# Nanobody recognition of Fis from Shewanella baltica

Fis is a small bacterial DNA-binding protein. The site examined here, on Fis from Shewanella baltica, spanned helices and adjoining loops, with hydrophobic side chains lying among amide and charged ones.

Target sequence: MFDQTTNTEVHQLTVGKIETANGTIKPQLLRDAVKRAVTNFFAQLDGQEAQEVYEMVLSEVEAPLLDIIMQHTRGNQTRAANMLGINRGTLRKKLKKYGMN

Starting nanobody sequence: QLQLVETGGGLVKPGGSLRLSCVVSGFTSGTYWMAWVRQAPGKELEWVSTIRVPSGIAYYEDSVRGRFTISTDNAKNTLYLQMSSLKPEDTAVYYCARAEGLLFHLIELMDPWGQGTQVTVSS

Predicted starting complex, target first:
């Protein structure tokens, strides 16, 4: 069975460093940063209704990803779509969604 | 460059109302967040409210919930803060700023900022 131990050999996306509770500085994984951000979001609601959380969180990751990939491919949507692993039609729809067209 | 200009501040008696405006000019596209932040005399900056544009989803600091309403007119690129039931402790310079999504209340992540508009609530 495939498990997380075998996946430790795969590069993980990191987002800088963070100080742990005992003062240790270590790399922060993107997945942990997302969890922390969402946890903080819920902690700050203070009784207010959370709305469109899926789309809100997705857009925080998706928009900068598309921005960087489009810069990297110098605006070539076909190359960008291939690099992202999505079809070009899907990419065009997402670019329109974030005002990047 | 993105520029923000606040207007609508003034002197009002306790229990009164004011509407602040923030005209947004320059490039802004897609989904973004706008906030109101205030600074009372001798105090640190305090987050007031944040709204997601264009959806209109909004969040408020506890002490203003039910009294203040943040809104936008996207056709006019204008952010509003409708303030009601004003109290002397609402006296502050009010700033509009562009905020970060999930971290909608973190002032240190807000950029750019307007120059502010003074609100004074006094008898």
């Amino acid at each position: 069975m495939f498990d997380q131990t075998t996946n430790t050999e795969v590069h993980q996306l990191t987002v800088g460093k963070i100080e742990t509770a005992n003062g240790t500085i270590k790399p922060q994984l993107l997945r942990d940063a997302v969890k922390r951000a969402v946890t903080n979001f819920f902690a700050q609601l203070d009784g207010q209704e959370a709305q469109e959380v899926y789309e809100m969180v997705l857009s925080e990751v998706e928009a900068p990803l598309l921005d960087i990939i489009m810069q990297h491919t110098r605006g070539n949507q076909t190359r960008a779509a291939n690099m992202l692993g999505i079809n070009r039609g899907t990419l065009r729809k997402k670019l329109k969604k974030y005002g990047m067209n | 460059q993105l520029q923000l200009v606040e207007t609508g501040g003034g002197l009002v008696k306790p229990g009164g109302s004011l509407r602040l405006s923030c005209v947004v000019s320059g490039f802004t596209s897609g989904t973004y967040w706008m906030a109101w932040v205030r600074q009372a005399p001798g105090k640190e900056l305090e987050w007031v409210s944040t709204i997601r544009v264009p959806s209109g989803i909004a969040y408020y600091e506890d002490s203003v919930r039910g009294r203040f309403t943040i809104s936008t007119d996207n056709a006019k690129n204008t952010l509003y803060l409708q303030m009601s039931s004003l109290k002397p402790e609402d006296t502050a310079v009010y700033y509009c700023a562009r905020a970060e999504g999930l971290l909608f209340h973190l002032i240190e992540l807000m950029d750019p900022w307007g120059q502010g508009t003074q609100v004074t609530v006094s008898s």

The structures of the complexes and all effects on binding were computed, not measured. Numbering runs sequentially along each chain rather than by an antibody scheme, and target residues carry the label Fis. Each variant was made from, and compared with, the best design so far, called the parent sequence.

At the start, L102 in CDR3 lay against Fis A37, F41, M56, V57 and E60, and W33 in CDR1 also met Fis M56. CDR2 and the neighbouring framework covered the loop around Fis Q48 and E52.

## CDR3 and CDR2 around Fis F41 and E52

The predicted verdict on L102W+F104N was that binding deteriorated. Both original CDR3 residues had rested against Fis F41. The variant could not be placed reliably on the target, so its contacts were unknown. Tryptophan might have crowded the leucine's site, or asparagine might have been a poor partner for an aromatic ring.

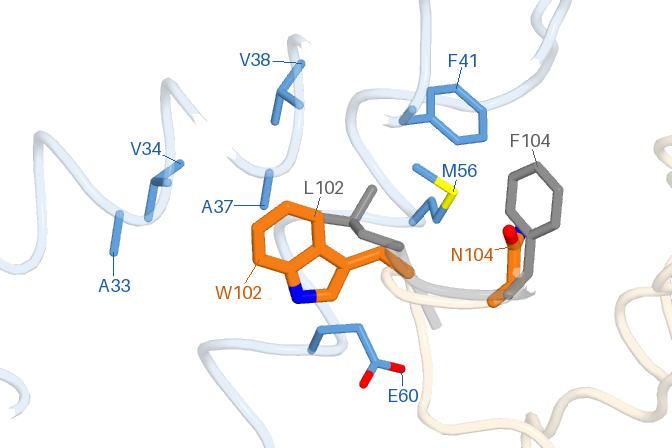
L102W+F104N is shown with Fis A33, V34, A37, V38, F41, M56 and E60, with old side chains gray, new ones orange and target residues blue. In every panel, a dashed line is a polar contact in that particular model; only those that persist from model to model count as bonds in the text.

With S55K+F104V in place, the modelled binder appeared to underperform the parent sequence. S55 in CDR2 had only grazed Fis E52. Lysine could in principle pair with that carboxylate, but no dependable structure emerged to show it, and valine offered Fis F41 less surface than F104 had.

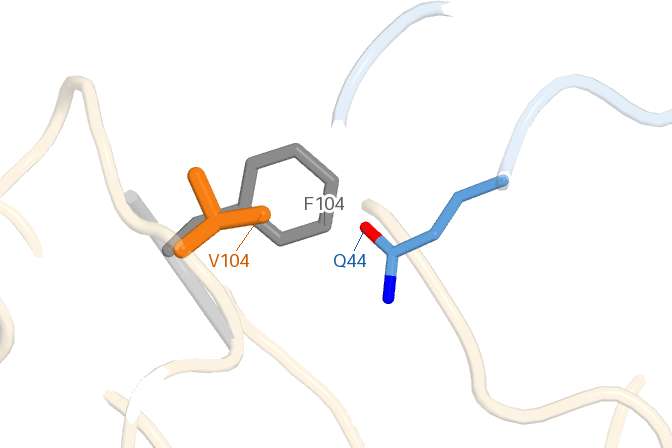
F104V is shown near Fis Q44, with the old binder laid onto the new pose.

In the I57Y+F104L variant, the predicted hold on the target was weaker. I57 in CDR2 had lain against Fis Q51 and E52, where tyrosine would need more room, while leucine kept position 104 hydrophobic but removed its ring. The new arrangement was too uncertain to reveal which mattered.

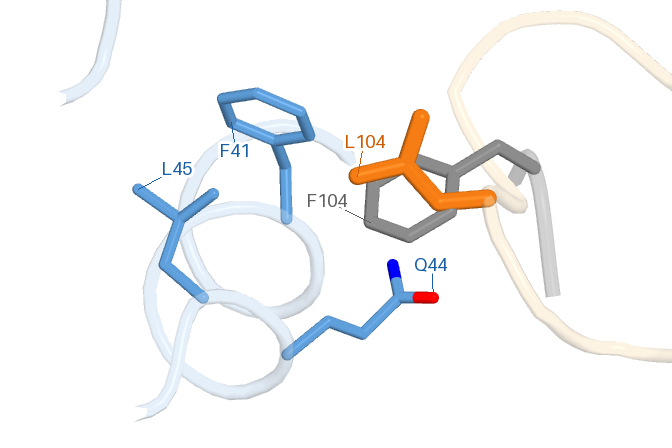
F104L is shown with Fis F41, Q44 and L45.

The computed interface of G30L+L102W+L103Y+H105Y was about as good as that of the parent sequence, which was retained. G30 in CDR1 had skimmed Fis K97, Y98 and G99, L103 had brushed Fis N40, and H105 had leaned on Fis Q44. All four positions gained bulk, with no trustworthy geometry to explain the result. L102W was apparently tolerable in this company, or offset by it.

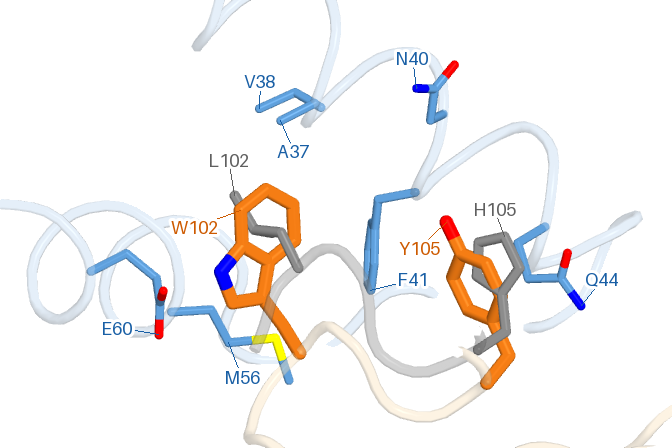
L102W and H105Y are shown with Fis A37, V38, N40, F41, Q44, M56 and E60.

Once I57N+F104L was made, the predicted interaction was roughly preserved, and the starting design remained the parent. Contacts again could not be assigned. This variant differed from I57Y+F104L only at position 57, suggesting that the smaller asparagine suited the space beside Fis Q51 and E52 better than tyrosine.

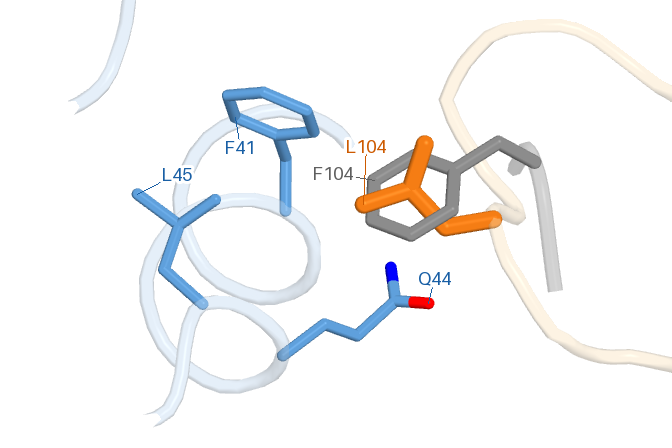
F104L is drawn beside Fis F41, Q44 and L45.

The binder with I57V+L103S was expected to bind far more avidly, and it became the parent sequence. V57 kept the contacts with Fis Q51 and E52, while position 103 exchanged a glancing contact with Fis N40 for one with Fis Q44. Elsewhere, S55 gained a hydrogen bond to Fis E52, Y59 gained one to the backbone of Fis Q51, and F104 reached Fis L45, although framework R65 lost its packing against Fis D46. Trimming the side chains may have let their neighbours settle closer, but neither substitution could be credited alone.

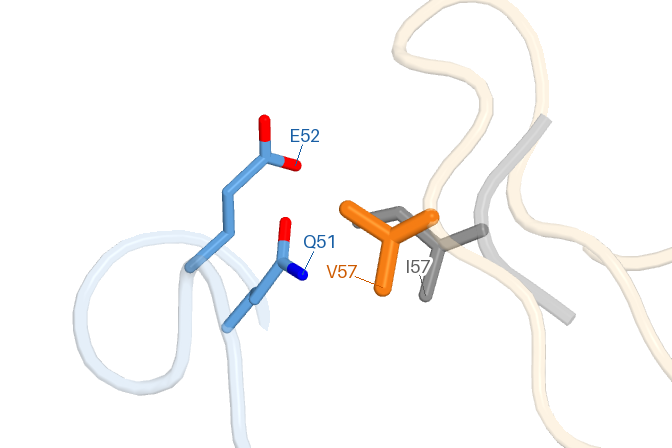
I57V is shown with Fis Q51 and E52.

## CDR1 and CDR2 along Fis E55, M56 and Y98

For G30S+R52F, the prediction was that binding improved, and both substitutions were carried forward. R52 in CDR2 had formed a salt bridge with Fis E52 and rested on Fis E55; F52 lay against Fis E55 and M56. Binder V57 also reached Fis M56, and S55 traded its hydrogen bond to Fis E52 for packing. S30 made no lasting contact, but S29 now met Fis Y98. Methionine sits well against aromatic rings, so covering it plausibly outweighed the lost polar contacts.

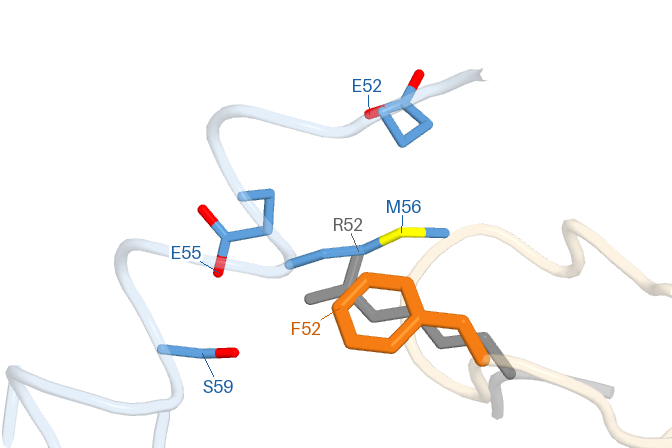
R52F is shown with Fis E52, E55, M56 and S59.

With S30G+F52R+V57T+S103L in place, the modelled binder fell far short of the parent sequence. Its position on the target was unresolved. The changes removed the F52 ring from Fis E55 and M56 and undid earlier substitutions, leaving the starting sequence except for threonine at position 57. The reversions, the threonine or both could have been responsible.

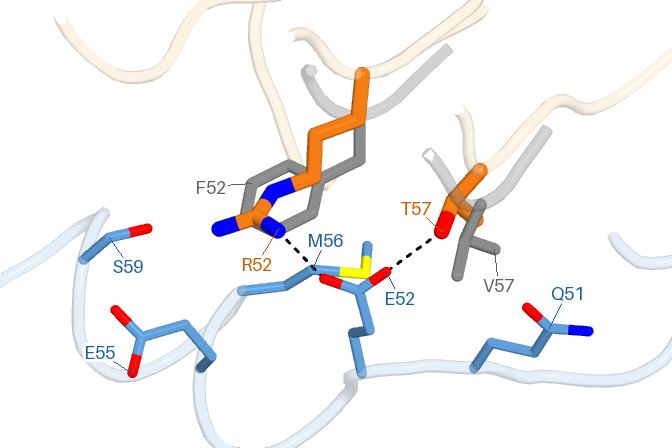
F52R and V57T are shown with Fis Q51, E52, E55, M56 and S59.

In the S29I+V57T variant, the computed grip on Fis was far weaker. S29 had touched Fis Y98, and V57 had touched Fis Q51, E52 and M56; their replacements could not be located with confidence. Threonine swaps a valine methyl for a hydroxyl, which may be costly to bury beside methionine. However, V57T was never tested alone, and polar asparagine had been tolerated in an earlier background.

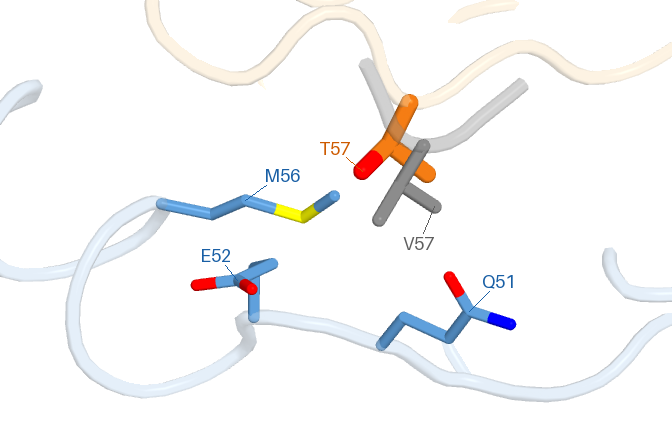
V57T is shown with Fis Q51, E52 and M56.

## The Fis F41 and M56 patch and its polar rim

The predicted interface of W33I+Y59N+S103H+F104E was far worse than that of the parent sequence. W33 had covered Fis M56 and hydrogen-bonded to Fis E60, Y59 and F104 had shared Fis F41 and L45, and S103 had been marginal. No convincing complex was obtained. Removing so much aromatic surface, and offering a carboxylate to a hydrophobic patch, were likely causes.

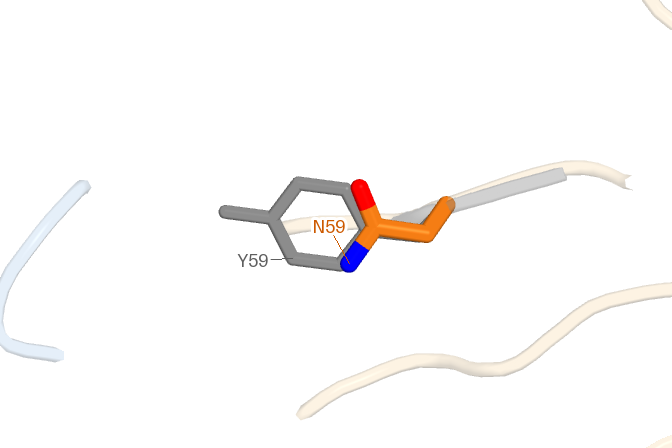
Y59N is shown with the old binder laid onto the new pose and no target residue close enough to draw.

Once T31V+E100R+H105S+L106S was made, the modelled interaction was strengthened, and this variant became the parent sequence. H105 had packed against Fis Q44 and hydrogen-bonded to it; S105 bonded to it through both backbone and side chain, while S106 just brushed it. A glutamine amide both donates and accepts hydrogen bonds, which may suit a small polar partner. In CDR1, S30 took over from S29 against Fis Y98 and bonded to its backbone. Positions 31 and 100 had no persistent contact before or after, so any benefit from them, including the charge reversal, was not explained by direct pairing.

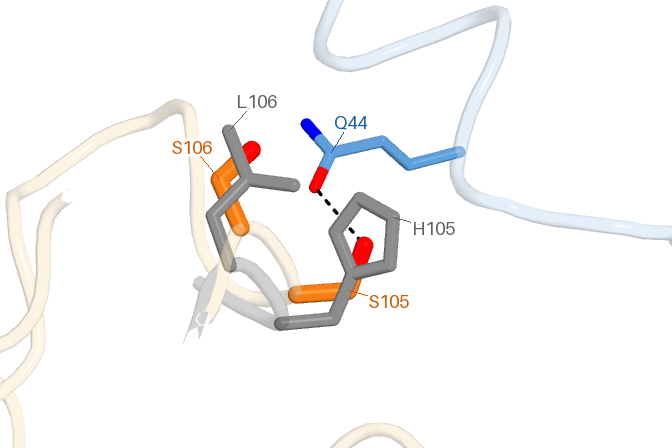
H105S and L106S are shown with Fis Q44.

The binder with F52I+F104S was expected to bind far less avidly than the parent sequence. F52 had covered Fis E55 and M56, and F104 had covered Fis F41, Q44 and L45. The variant's orientation was uncertain, but branched isoleucine and small, polar serine probably could not replace the broad faces of those rings.

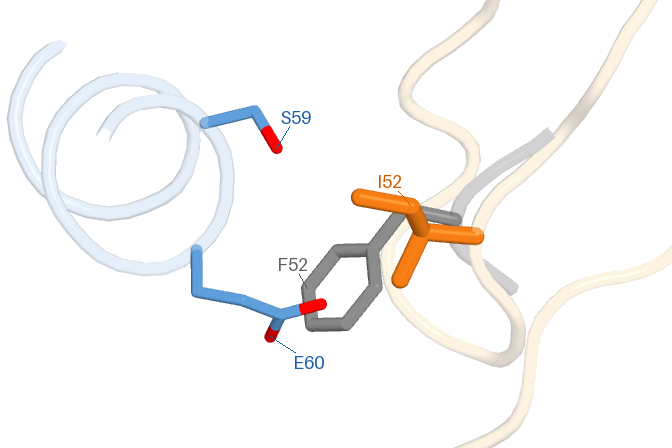
F52I is shown near Fis S59 and E60, with the old binder laid onto the new pose.

The computed finding for F52Y+Y59W was that binding declined. Y52 kept Fis M56 but met Fis E52 in place of Fis E55. W59 retained the packing of Y59 and the hydrogen bond to the backbone of Fis E49, and added Fis M56, but lost the bond to the backbone of Fis Q51. Binder V57 meanwhile parted from Fis E52 and M56, and L102 from Fis V57. The larger side chains seemed to fit at their neighbours' expense.

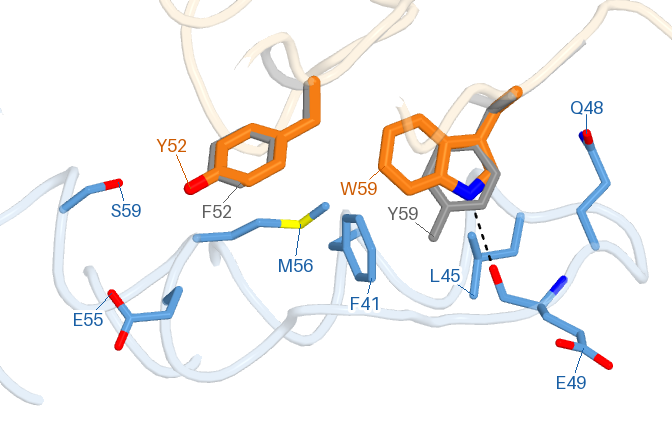
F52Y+Y59W is shown with Fis F41, L45, Q48, E49, E55, M56 and S59.

With L102Q+S103H in place, the binder was predicted to lag far behind the parent sequence. Q102 kept Fis A37 and a backbone hydrogen bond to Fis Q44, but lost the leucine's contacts with Fis F41, M56 and V57. H103 rested on Fis N40, to which S103 had hydrogen-bonded. CDR1 also changed partners, with S30 leaving Fis Y98 for the backbone of Fis K97 and V31 meeting Fis S59 and K97. A polar amide in a hydrophobic site was a plausible cause, though it was not isolated.

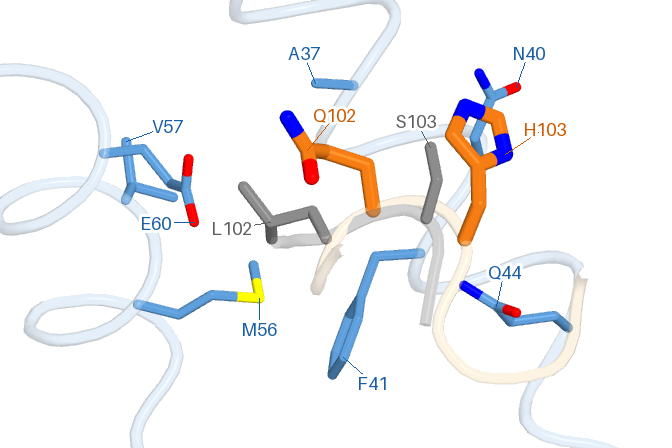
L102Q+S103H is shown with Fis A37, N40, F41, Q44, M56, V57 and E60.

In the S29V+W33L variant, the modelled hold on the target was far weaker. S29 had lain against Fis M100, and W33 had engaged Fis M56 and E60; neither replacement kept a stable contact. S30 also lost Fis Y98. New contacts from V31 to Fis Y98, F52 to Fis E52 and the G101 backbone to Fis E60 did not compensate. Leucine lacks both the reach and the hydrogen-bond donor of an indole, which may account for part of the loss.

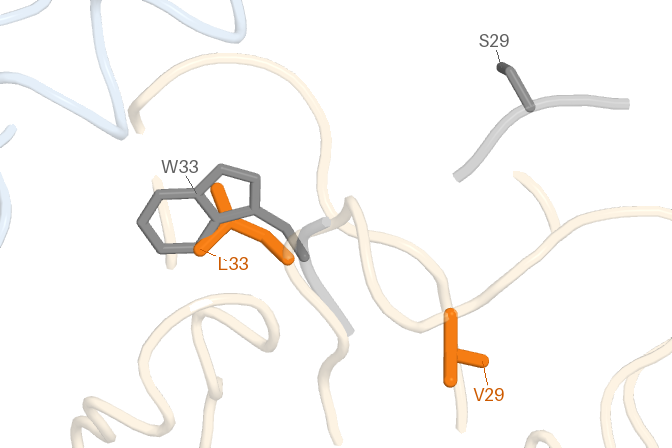
S29V+W33L is shown with the old binder laid onto the new pose and no target residue near enough to draw.

## The interface as a whole

The best design carried G30S+T31V+R52F+I57V+E100R+L103S+H105S+L106S. It was predicted to bind far better than the starting nanobody, and its interface was modelled with confidence.

Final sequence: QLQLVETGGGLVKPGGSLRLSCVVSGFTSSVYWMAWVRQAPGKELEWVSTIFVPSGVAYYEDSVRGRFTISTDNAKNTLYLQMSSLKPEDTAVYYCARARGLSFSSIELMDPWGQGTQVTVSS

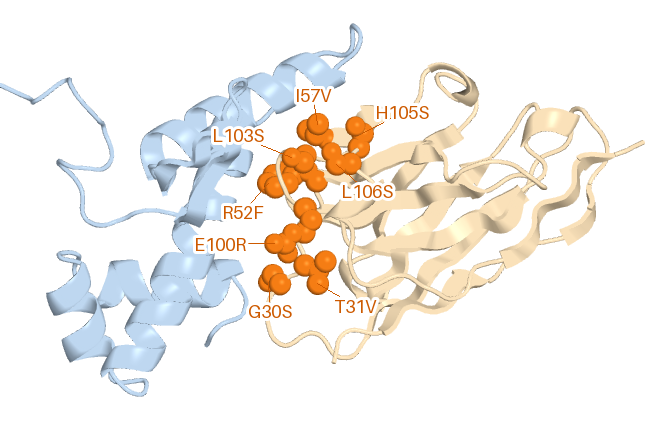
The whole final complex is shown with Fis pale blue, the binder pale orange and side chains that differ from the start as orange spheres.

The predictions favoured hydrophobic cover over Fis F41, L45 and M56, supplied by leucine at binder position 102, phenylalanines at 52 and 104, and a compact valine at 57. W33 and Y59 combined aromatic packing with hydrogen bonds, to Fis E60 and to the backbone of Fis E49 and Q51 respectively. Small polar side chains suited the rim, where S30 bonded to the backbone of Fis Y98 and G99, S103 to Fis N40, and S105 to Fis Q44. Framework R65 added a salt bridge with Fis D46.

Because substitutions always came in groups, preferences at single positions remained inferences. The predictions generally disfavoured variants with small or polar residues at 104, glutamine at 102, aliphatic residues at 33, threonine or tyrosine at 57, or enlarged aromatics at 52 and 59 together. They favoured a closely fitted aromatic and aliphatic centre, bordered by short side chains able to form hydrogen bonds.